# Fitting a nanobody to an acidic strand of a KTSC domain

This site on a bacterial KTSC domain-containing protein mixes acidic and hydrophobic side chains along its strands, with a helix nearby. A binder has to cover the greasy groups and satisfy exposed backbone without stranding a carboxylate away from water. The structures and effects described here are a model's predictions, plausible but untested by experiment.

Target sequence: MTTRLQFDELMISQEERYSLGIERTTGKHYLSVEMTQDYVEFEEFYEISEEEFASMLDDPEAGQAFARRCRAGGEDSRLFRRPETGGE

Starting nanobody: EVQLVESGGGVVQPGRSLRLSCAASGFTLSDYFMGWVRQAPGKGLEWIGDIRSGGSTYYNPSLKSLVTISRDDSTNTLYLQMNSLRAEDTAIYYCAKFITSPSGSAPLWGKGTLVTVSS

Predicted complex (target, then binder):
């Protein structure tokens, strides 16, 4: 079964430009950050645990710190990877 | 207009049960993930749980034995059943609608309903 990722947001930090939510098809929690590269704005999505999700919702400083690490390239191992469809 | 209105809060004695309601208008509840979040005085937001578009429910493990989330699609209403209430359950309770990213809209939170657990 080929499943496309769908990111459902619960909370947005406007000032720190990150969001928390759940990826619908896997049920995994995420933090996403708004990025700017070469004058293009885009969003990157990082897998977080259920415990991290609850903590970041409870403590905005935790979310801020994580978002800063993401922008610095320090959390790239958590980036969501879309399923491959083979031969595509 | 898309709206969420929580109700059912009030003053209750410890040990009692309480059911909160969240009336939704402007959208169909079953098309979205819906959640309950609370905030006790002087504390951060605490995720209670969510009900997903397929009807499955997921809960904060610390609250799982005390709460039940359900929805009634015919009235477009979300519910939170709380049992064995304690003083530490005093909080403003919010229902929230998840929104798929990217979107032109933000997640929608209700204004909240206050639950006070006091003797």
């Amino acid at each position: 079964m080929t499943t496309r990722l769908q990111f459902d947001e619960l909370m947005i930090s406007q000032e720190e430009r990150y969001s928390l939510g759940i990826e619908r098809t896997t049920g995994k929690h995420y933090l996403s950050v708004e990025m700017t590269q070469d004058y293009v704005e885009f969003e990157e999505f990082y897998e977080i645990s259920e415990e991290e999700f609850a903590s970041m919702l409870d403590d905005p400083e935790a979310g801020q710190a994580f978002a800063r690490r993401c922008r610095a390239g320090g959390e790239d191992s958590r980036l969501f990877r879309r399923p491959e469809t083979g031969g595509e | 207009e898309v709206q969420l209105v929580e109700s059912g809060g009030g003053v209750v004695q410890p040990g009692r049960s309480l059911r909160l309601s969240c009336a939704a208008s402007g959208f169909t509840l079953s098309d979205y993930f819906m959640g309950w979040v609370r905030q006790a005085p002087g504390k951060g937001l605490e995720w209670i749980g969510d009900i997903r578009s397929g009807g499955s429910t997921y809960y904060n493990p610390s609250l799982k034995s005390l709460v039940t989330i359900s929805r009634d699609d015919s009235t477009n209403t979300l519910y939170l059943q709380m049992n064995s209430l304690r003083a530490e359950d005093t909080a403003i309770y919010y229902c929230a609608k998840f929104i798929t990213s990217p979107s032109g809209s933000a997640p929608l939170w209700g204004k909240g309903t206050l639950v006070t657990v006091s003797s």

Numbering runs sequentially along each chain, without an antibody scheme. The nanobody's CDR3 loop pairs with the target strand around Phe7 to Leu10, while CDR1 and CDR2 meet target Ile22 and its surroundings. The framework lies against the helix. Each mutant is built on the best design so far, the parent sequence, and compared with it.

## 1. Arginine 52 to isoleucine

Arg52 in CDR2 rests against target Ile22. Against the parent sequence, the mutant loses on predicted affinity. Ile52 finds no lasting partner, although binder Trp47 picks up target His29. The shorter, branched side chain probably cannot match arginine's reach.

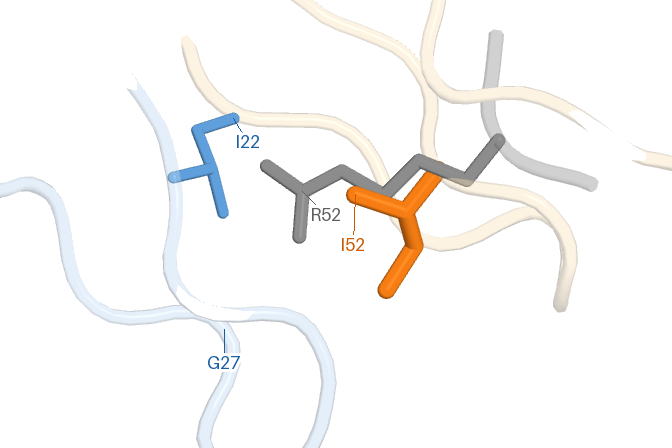
Arginine 52 to isoleucine near target Ile22 and Gly27, with the old side chain gray, the new one orange and target residues blue. Only one of the repeated predictions is pictured each time, with dashes for its possible hydrogen bonds; the text goes by what most predictions agree on, which may be fewer bonds.

## 2. Lysine 97 to asparagine and proline 107 to aspartate

In CDR3, Lys97 grazes target Glu9, and Pro107 sits against target Glu9, Leu10 and Ile12. Once both substitutions are in, affinity is expected to be far lower. No reliable binding geometry emerges. A carboxylate beside target Glu9 is a plausible culprit, but the two effects cannot be separated.

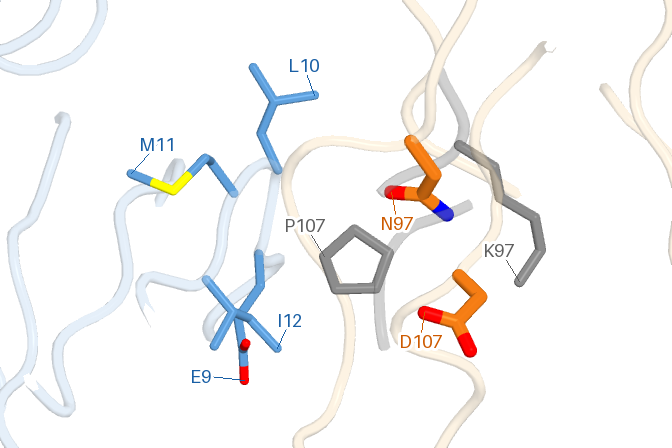
Proline 107 to aspartate and lysine 97 to asparagine, laid onto the earlier pose, with target Glu9, Leu10, Met11 and Ile12.

## 3. Threonine 100 to methionine

Thr100 in CDR3 touches target Gln6 and hydrogen-bonds to target Asp8. Assessed in the model, this mutant underperforms the parent sequence. Met100 keeps the first contact and loses the hydrogen bond. A long nonpolar side chain may suit these polar surroundings poorly.

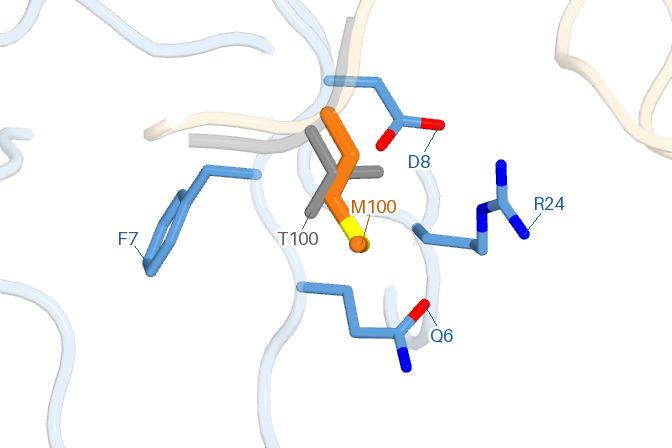
Threonine 100 to methionine, with target Gln6, Phe7, Asp8 and Arg24.

## 4. Alanine 96 to serine and threonine 100 to aspartate

Ala96, at the base of CDR3, brushes target Leu10, while Thr100 meets target Gln6 and Asp8. With this pair, computed binding comes out far weaker, and the model cannot place the nanobody with confidence. Asp100 might repel target Asp8, though the serine could also contribute.

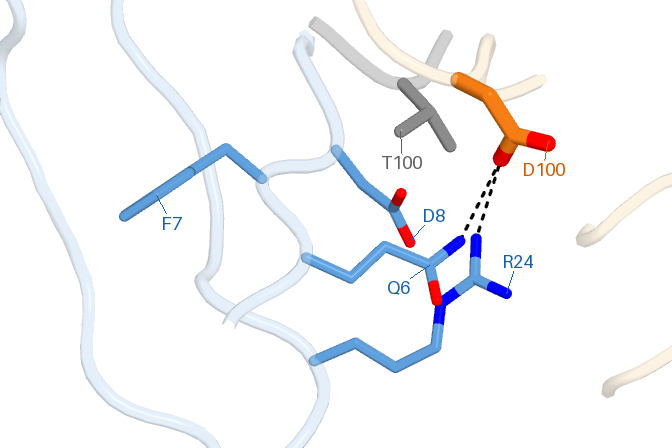
Threonine 100 to aspartate, with target Gln6, Phe7, Asp8 and Arg24.

## 5. Threonine 100 to glutamine and proline 102 to serine

Thr100, the partner of target Gln6 and Asp8, now changes along with Pro102, a CDR3 residue with no persistent target contact. The model says the pair strengthens the interface, and this mutant becomes the parent sequence.

Gln100 only skims target Gln6, Phe7 and Asp8, and Ser102 has no stable partner. Between them, binder Ser101 gives up its hydrogen bond to target Glu9, gains one to the backbone of target Phe7 and packs against that residue. The benefit may come from the loop settling differently, but neither substitution can be credited alone.

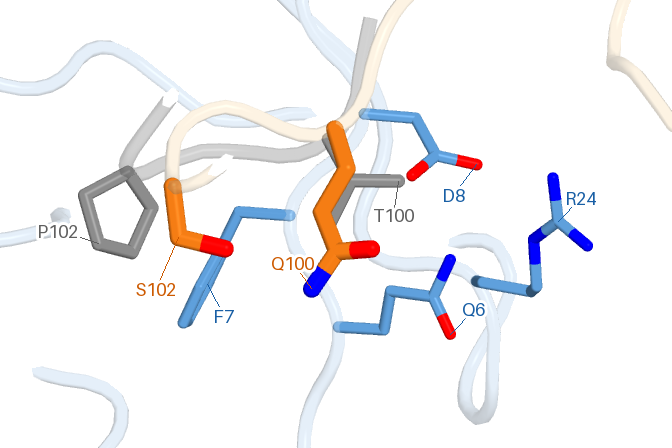
Threonine 100 to glutamine and proline 102 to serine, with target Gln6, Phe7, Asp8 and Arg24.

## 6. Phenylalanine 33 to leucine and glutamine 100 to tyrosine

Phe33 in CDR1 lies against target Ile22 and Arg24, and Gln100 lightly touches target Gln6 through Asp8. Together the substitutions make predicted binding much weaker. Without a dependable pose, I can only suggest that leucine fills the ring's space poorly or that tyrosine crowds the strand.

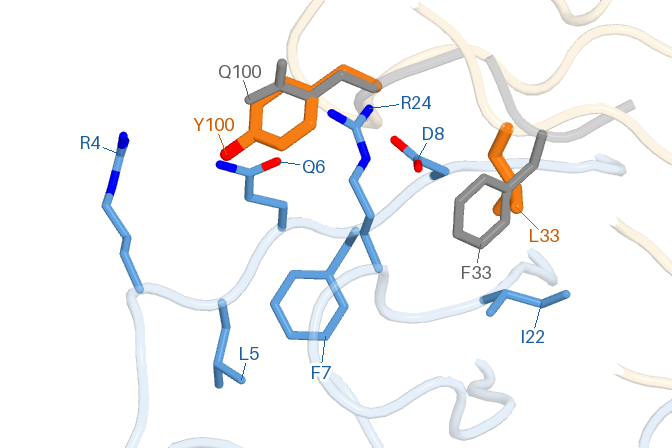
Glutamine 100 to tyrosine and phenylalanine 33 to leucine, with target Arg4 through Asp8, Ile22 and Arg24.

## 7. Alanine 96 to serine

Here Ala96, in marginal contact with target Leu10, changes alone. Against the parent sequence, the mutant loses on modelled affinity. Ser96 makes the same faint contact, so the contacts do not explain the loss. The result does suggest that serine contributed to the decline in mutant 4.

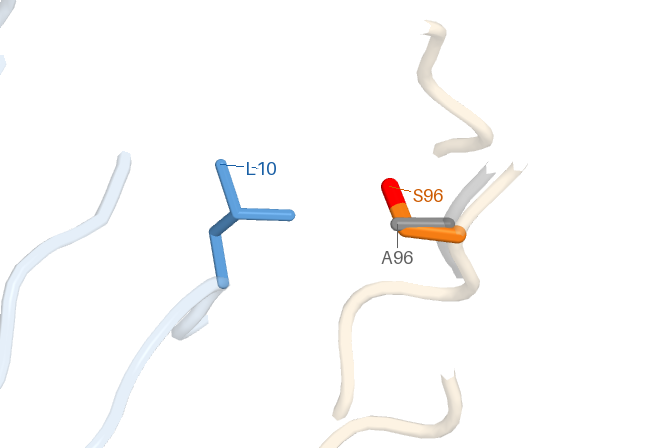
Alanine 96 to serine beside target Leu10.

## 8. Lysine 97 to tyrosine

Lys97 has only a glancing contact with target Glu9. Once tyrosine is in the sequence, predicted affinity is far lower, and the complex has no well-defined arrangement. So slight a contact hardly accounts for this; perhaps the lysine helps shape CDR3.

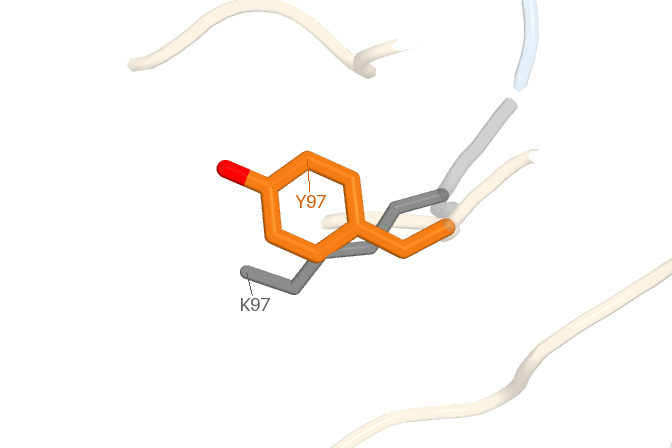
Lysine 97 to tyrosine, with no target residue close enough to draw.

## 9. Arginine 52 to histidine

Arg52 supplies CDR2's packing against target Ile22. In the model, the histidine mutant underperforms the parent sequence. His52 touches target Gly27 instead, and binder Trp47 again gains target His29. As with isoleucine, the new packing apparently cannot compensate for leaving target Ile22.

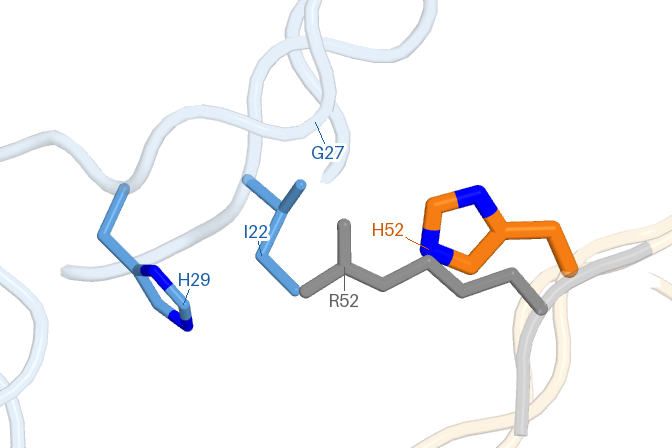
Arginine 52 to histidine, with target Ile22, Gly27 and His29.

## 10. Tyrosine 32 to tryptophan

Tyr32 in CDR1 just reaches target Arg24. With tryptophan, computed binding comes out about equal, and the parent sequence keeps tyrosine. The larger ring touches that arginine just as lightly, which suggests a peripheral position with room for either aromatic.

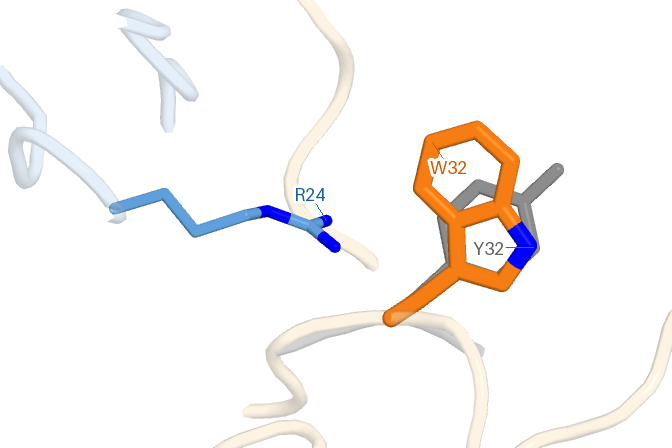
Tyrosine 32 to tryptophan beside target Arg24.

## 11. Isoleucine 99 to glycine

Ile99 in CDR3 shares a backbone-to-backbone hydrogen bond with target Glu9. The model says glycine strengthens the interface, so this mutant becomes the parent sequence.

The hydrogen bond remains, and binder Ser101 loses its packing against target Phe45, so no added contact explains the gain. Removing the side chain may relieve crowding or allow backbone angles that suit the strand pairing.

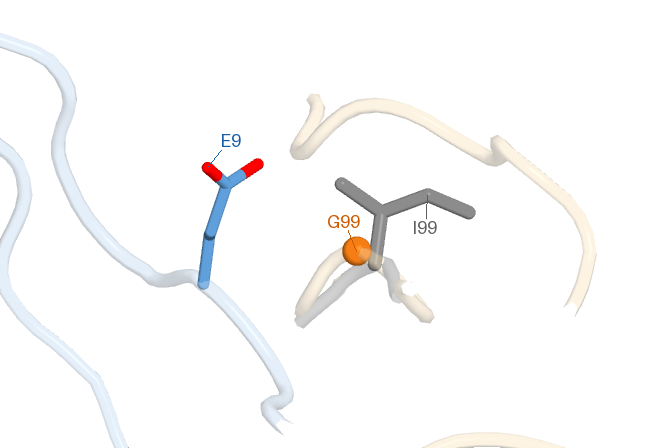
Isoleucine 99 to glycine beside target Glu9.

## 12. Phenylalanine 98 to isoleucine

Phe98 in CDR3 spans target Asp8, Glu9, Leu10 and Ile22. Isoleucine makes predicted binding much weaker, leaving no trustworthy pose. A compact, branched side chain probably cannot bridge these strands as the broad ring does.

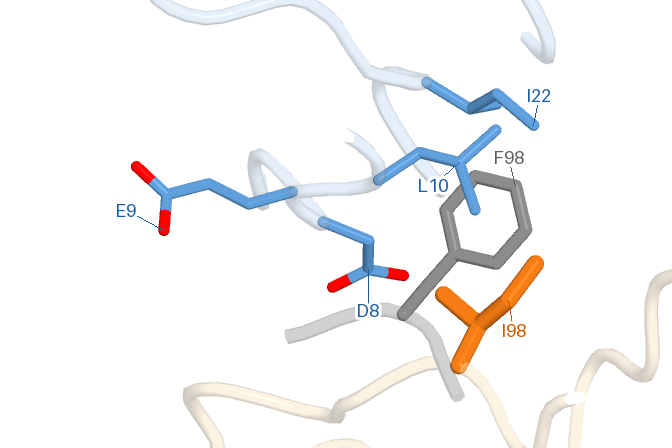
Phenylalanine 98 to isoleucine, with target Asp8, Glu9, Leu10 and Ile22.

## 13. Aspartate 50 to glycine and arginine 52 to glutamine

Both CDR2 residues meet target Ile22, Asp50 lightly and Arg52 more fully. Against the parent sequence, the mutant loses heavily on predicted affinity, and its placement is uncertain. Losing arginine's packing would fit the other substitutions at 52, while glycine might also loosen the binder's own strand.

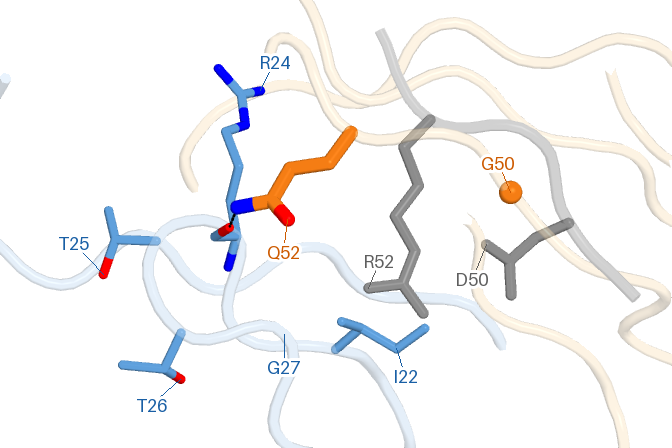
Arginine 52 to glutamine and aspartate 50 to glycine, with target Ile22 and Arg24 through Gly27.

## 14. Phenylalanine 33 to tryptophan

Phe33 covers target Ile22 and Arg24. Once tryptophan replaces it, affinity is expected to be far lower. Trp33 keeps both partners and adds target Asp8, but binder Arg52 leaves target Ile22, and framework Leu45 loses a backbone hydrogen bond to target Asp58. The larger ring seems to shift the nanobody at the expense of contacts elsewhere.

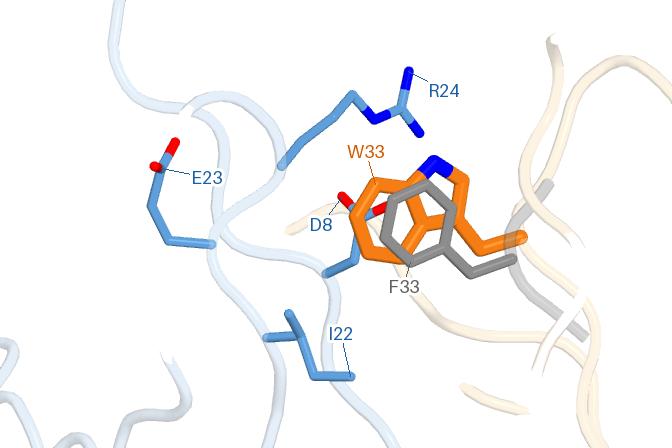
Phenylalanine 33 to tryptophan, with target Asp8, Ile22, Glu23 and Arg24.

## 15. Aspartate 50 to tyrosine and proline 107 to aspartate

Asp50 brushes target Ile22, and Pro107 nestles against target Glu9, Leu10 and Ile12. As modelled, this mutant falls far short of the parent sequence and has no convincing pose. Added bulk at 50, charge repulsion at 107 or both could be responsible.

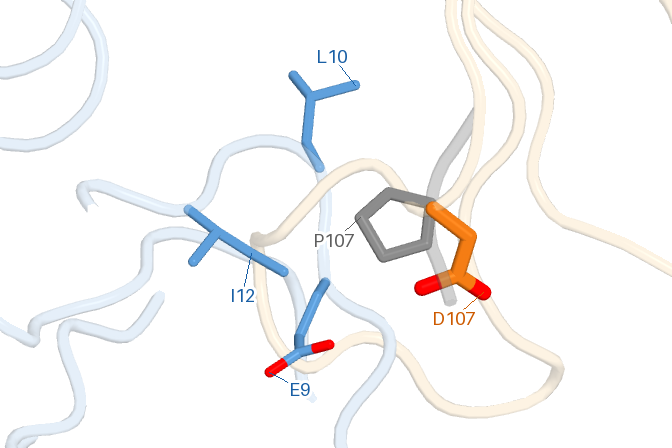
Proline 107 to aspartate, laid onto the earlier pose, with target Glu9, Leu10 and Ile12.

## 16. Serine 53 to threonine and proline 107 to glutamate

Ser53 in CDR2 grazes target Arg24, while Pro107 covers target Glu9, Leu10 and Ile12. With both substitutions, predicted binding comes out far weaker, and the docking is unresolved. An acid at 107 is again suspect, although the threonine's share is unknown.

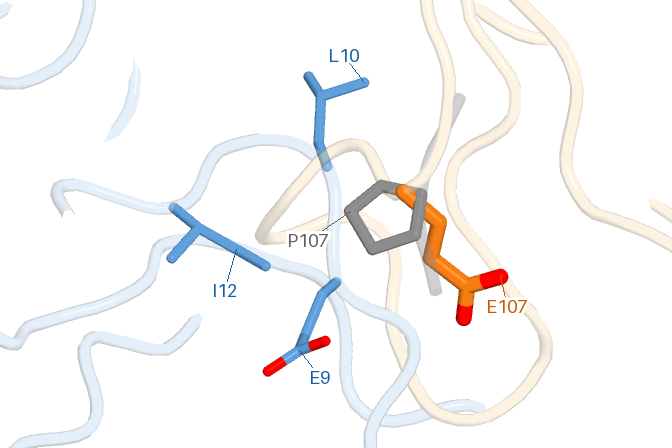
Proline 107 to glutamate, laid onto the earlier pose, with target Glu9, Leu10 and Ile12.

## 17. Glycine 99 to histidine

Gly99 holds target Glu9 through a backbone hydrogen bond. The model says histidine greatly weakens the interface. His99 retains the bond and packs against that glutamate, but binder Ser101 loses a hydrogen bond to the backbone of target Phe7. Since glycine also beats isoleucine, bulk here probably disturbs the loop's fit.

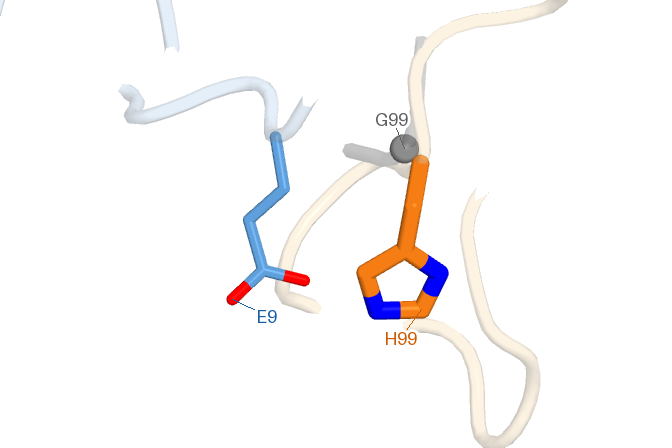
Glycine 99 to histidine beside target Glu9.

## 18. Proline 107 to phenylalanine

Pro107, against target Glu9, Leu10 and Ile12, now changes alone. Phenylalanine makes computed binding much weaker, with no reliable complex to inspect. Since an uncharged replacement also fares badly, proline's compact shape or backbone constraint probably matters beyond any charge effect.

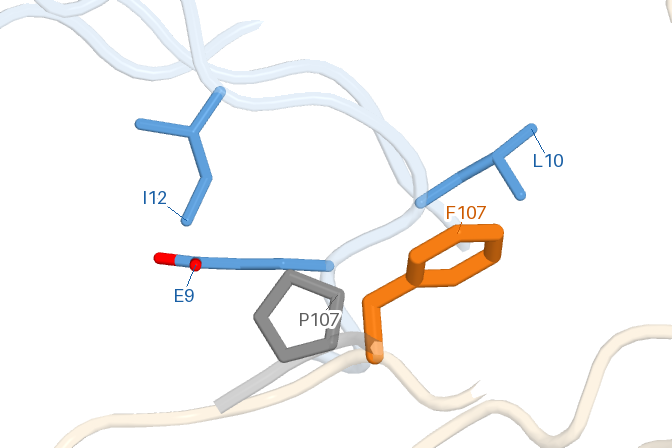
Proline 107 to phenylalanine, with target Glu9, Leu10 and Ile12.

## What the predictions favor

The best of the series is mutant 11, carrying isoleucine 99 to glycine, threonine 100 to glutamine and proline 102 to serine. Its predicted binding is far better than the starting nanobody's, with moderate confidence in the interface.

Final sequence: EVQLVESGGGVVQPGRSLRLSCAASGFTLSDYFMGWVRQAPGKGLEWIGDIRSGGSTYYNPSLKSLVTISRDDSTNTLYLQMNSLRAEDTAIYYCAKFGQSSSGSAPLWGKGTLVTVSS

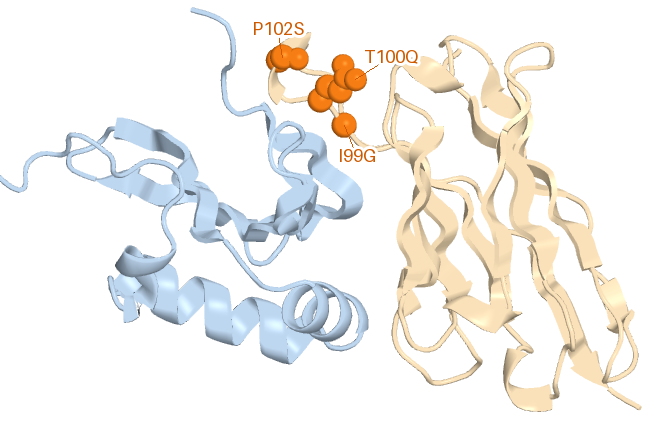
The final complex, with the target pale blue, the binder pale orange and side chains that differ from the start as orange spheres.

The predictions favor a binder that follows the target's strand backbone, with Gly99 bonding to target Glu9, Ser101 to target Phe7 and framework Trp109 to target Leu10. Glycine is the preferred residue at 99, and Gln100 and Ser102 are supported as a pair.

Around that pairing, the binder does best with phenylalanine rings at 33 and 98 and a long arginine at 52, all meeting target Ile22, and a compact proline at 107. Binder Val37 and Leu45 cover target Leu57, and binder Trp47 meets target Glu50 and Phe53, though these framework positions are never varied.

The model argues against bulk at binder position 99, a larger ring at 33, methionine at 100 and, less certainly, new acids facing target Asp8 or Glu9. It also favors keeping binder Ala96 and Lys97 despite their faint contacts. An extra contact is a poor bargain here when it costs the hydrogen bonds or packing around it.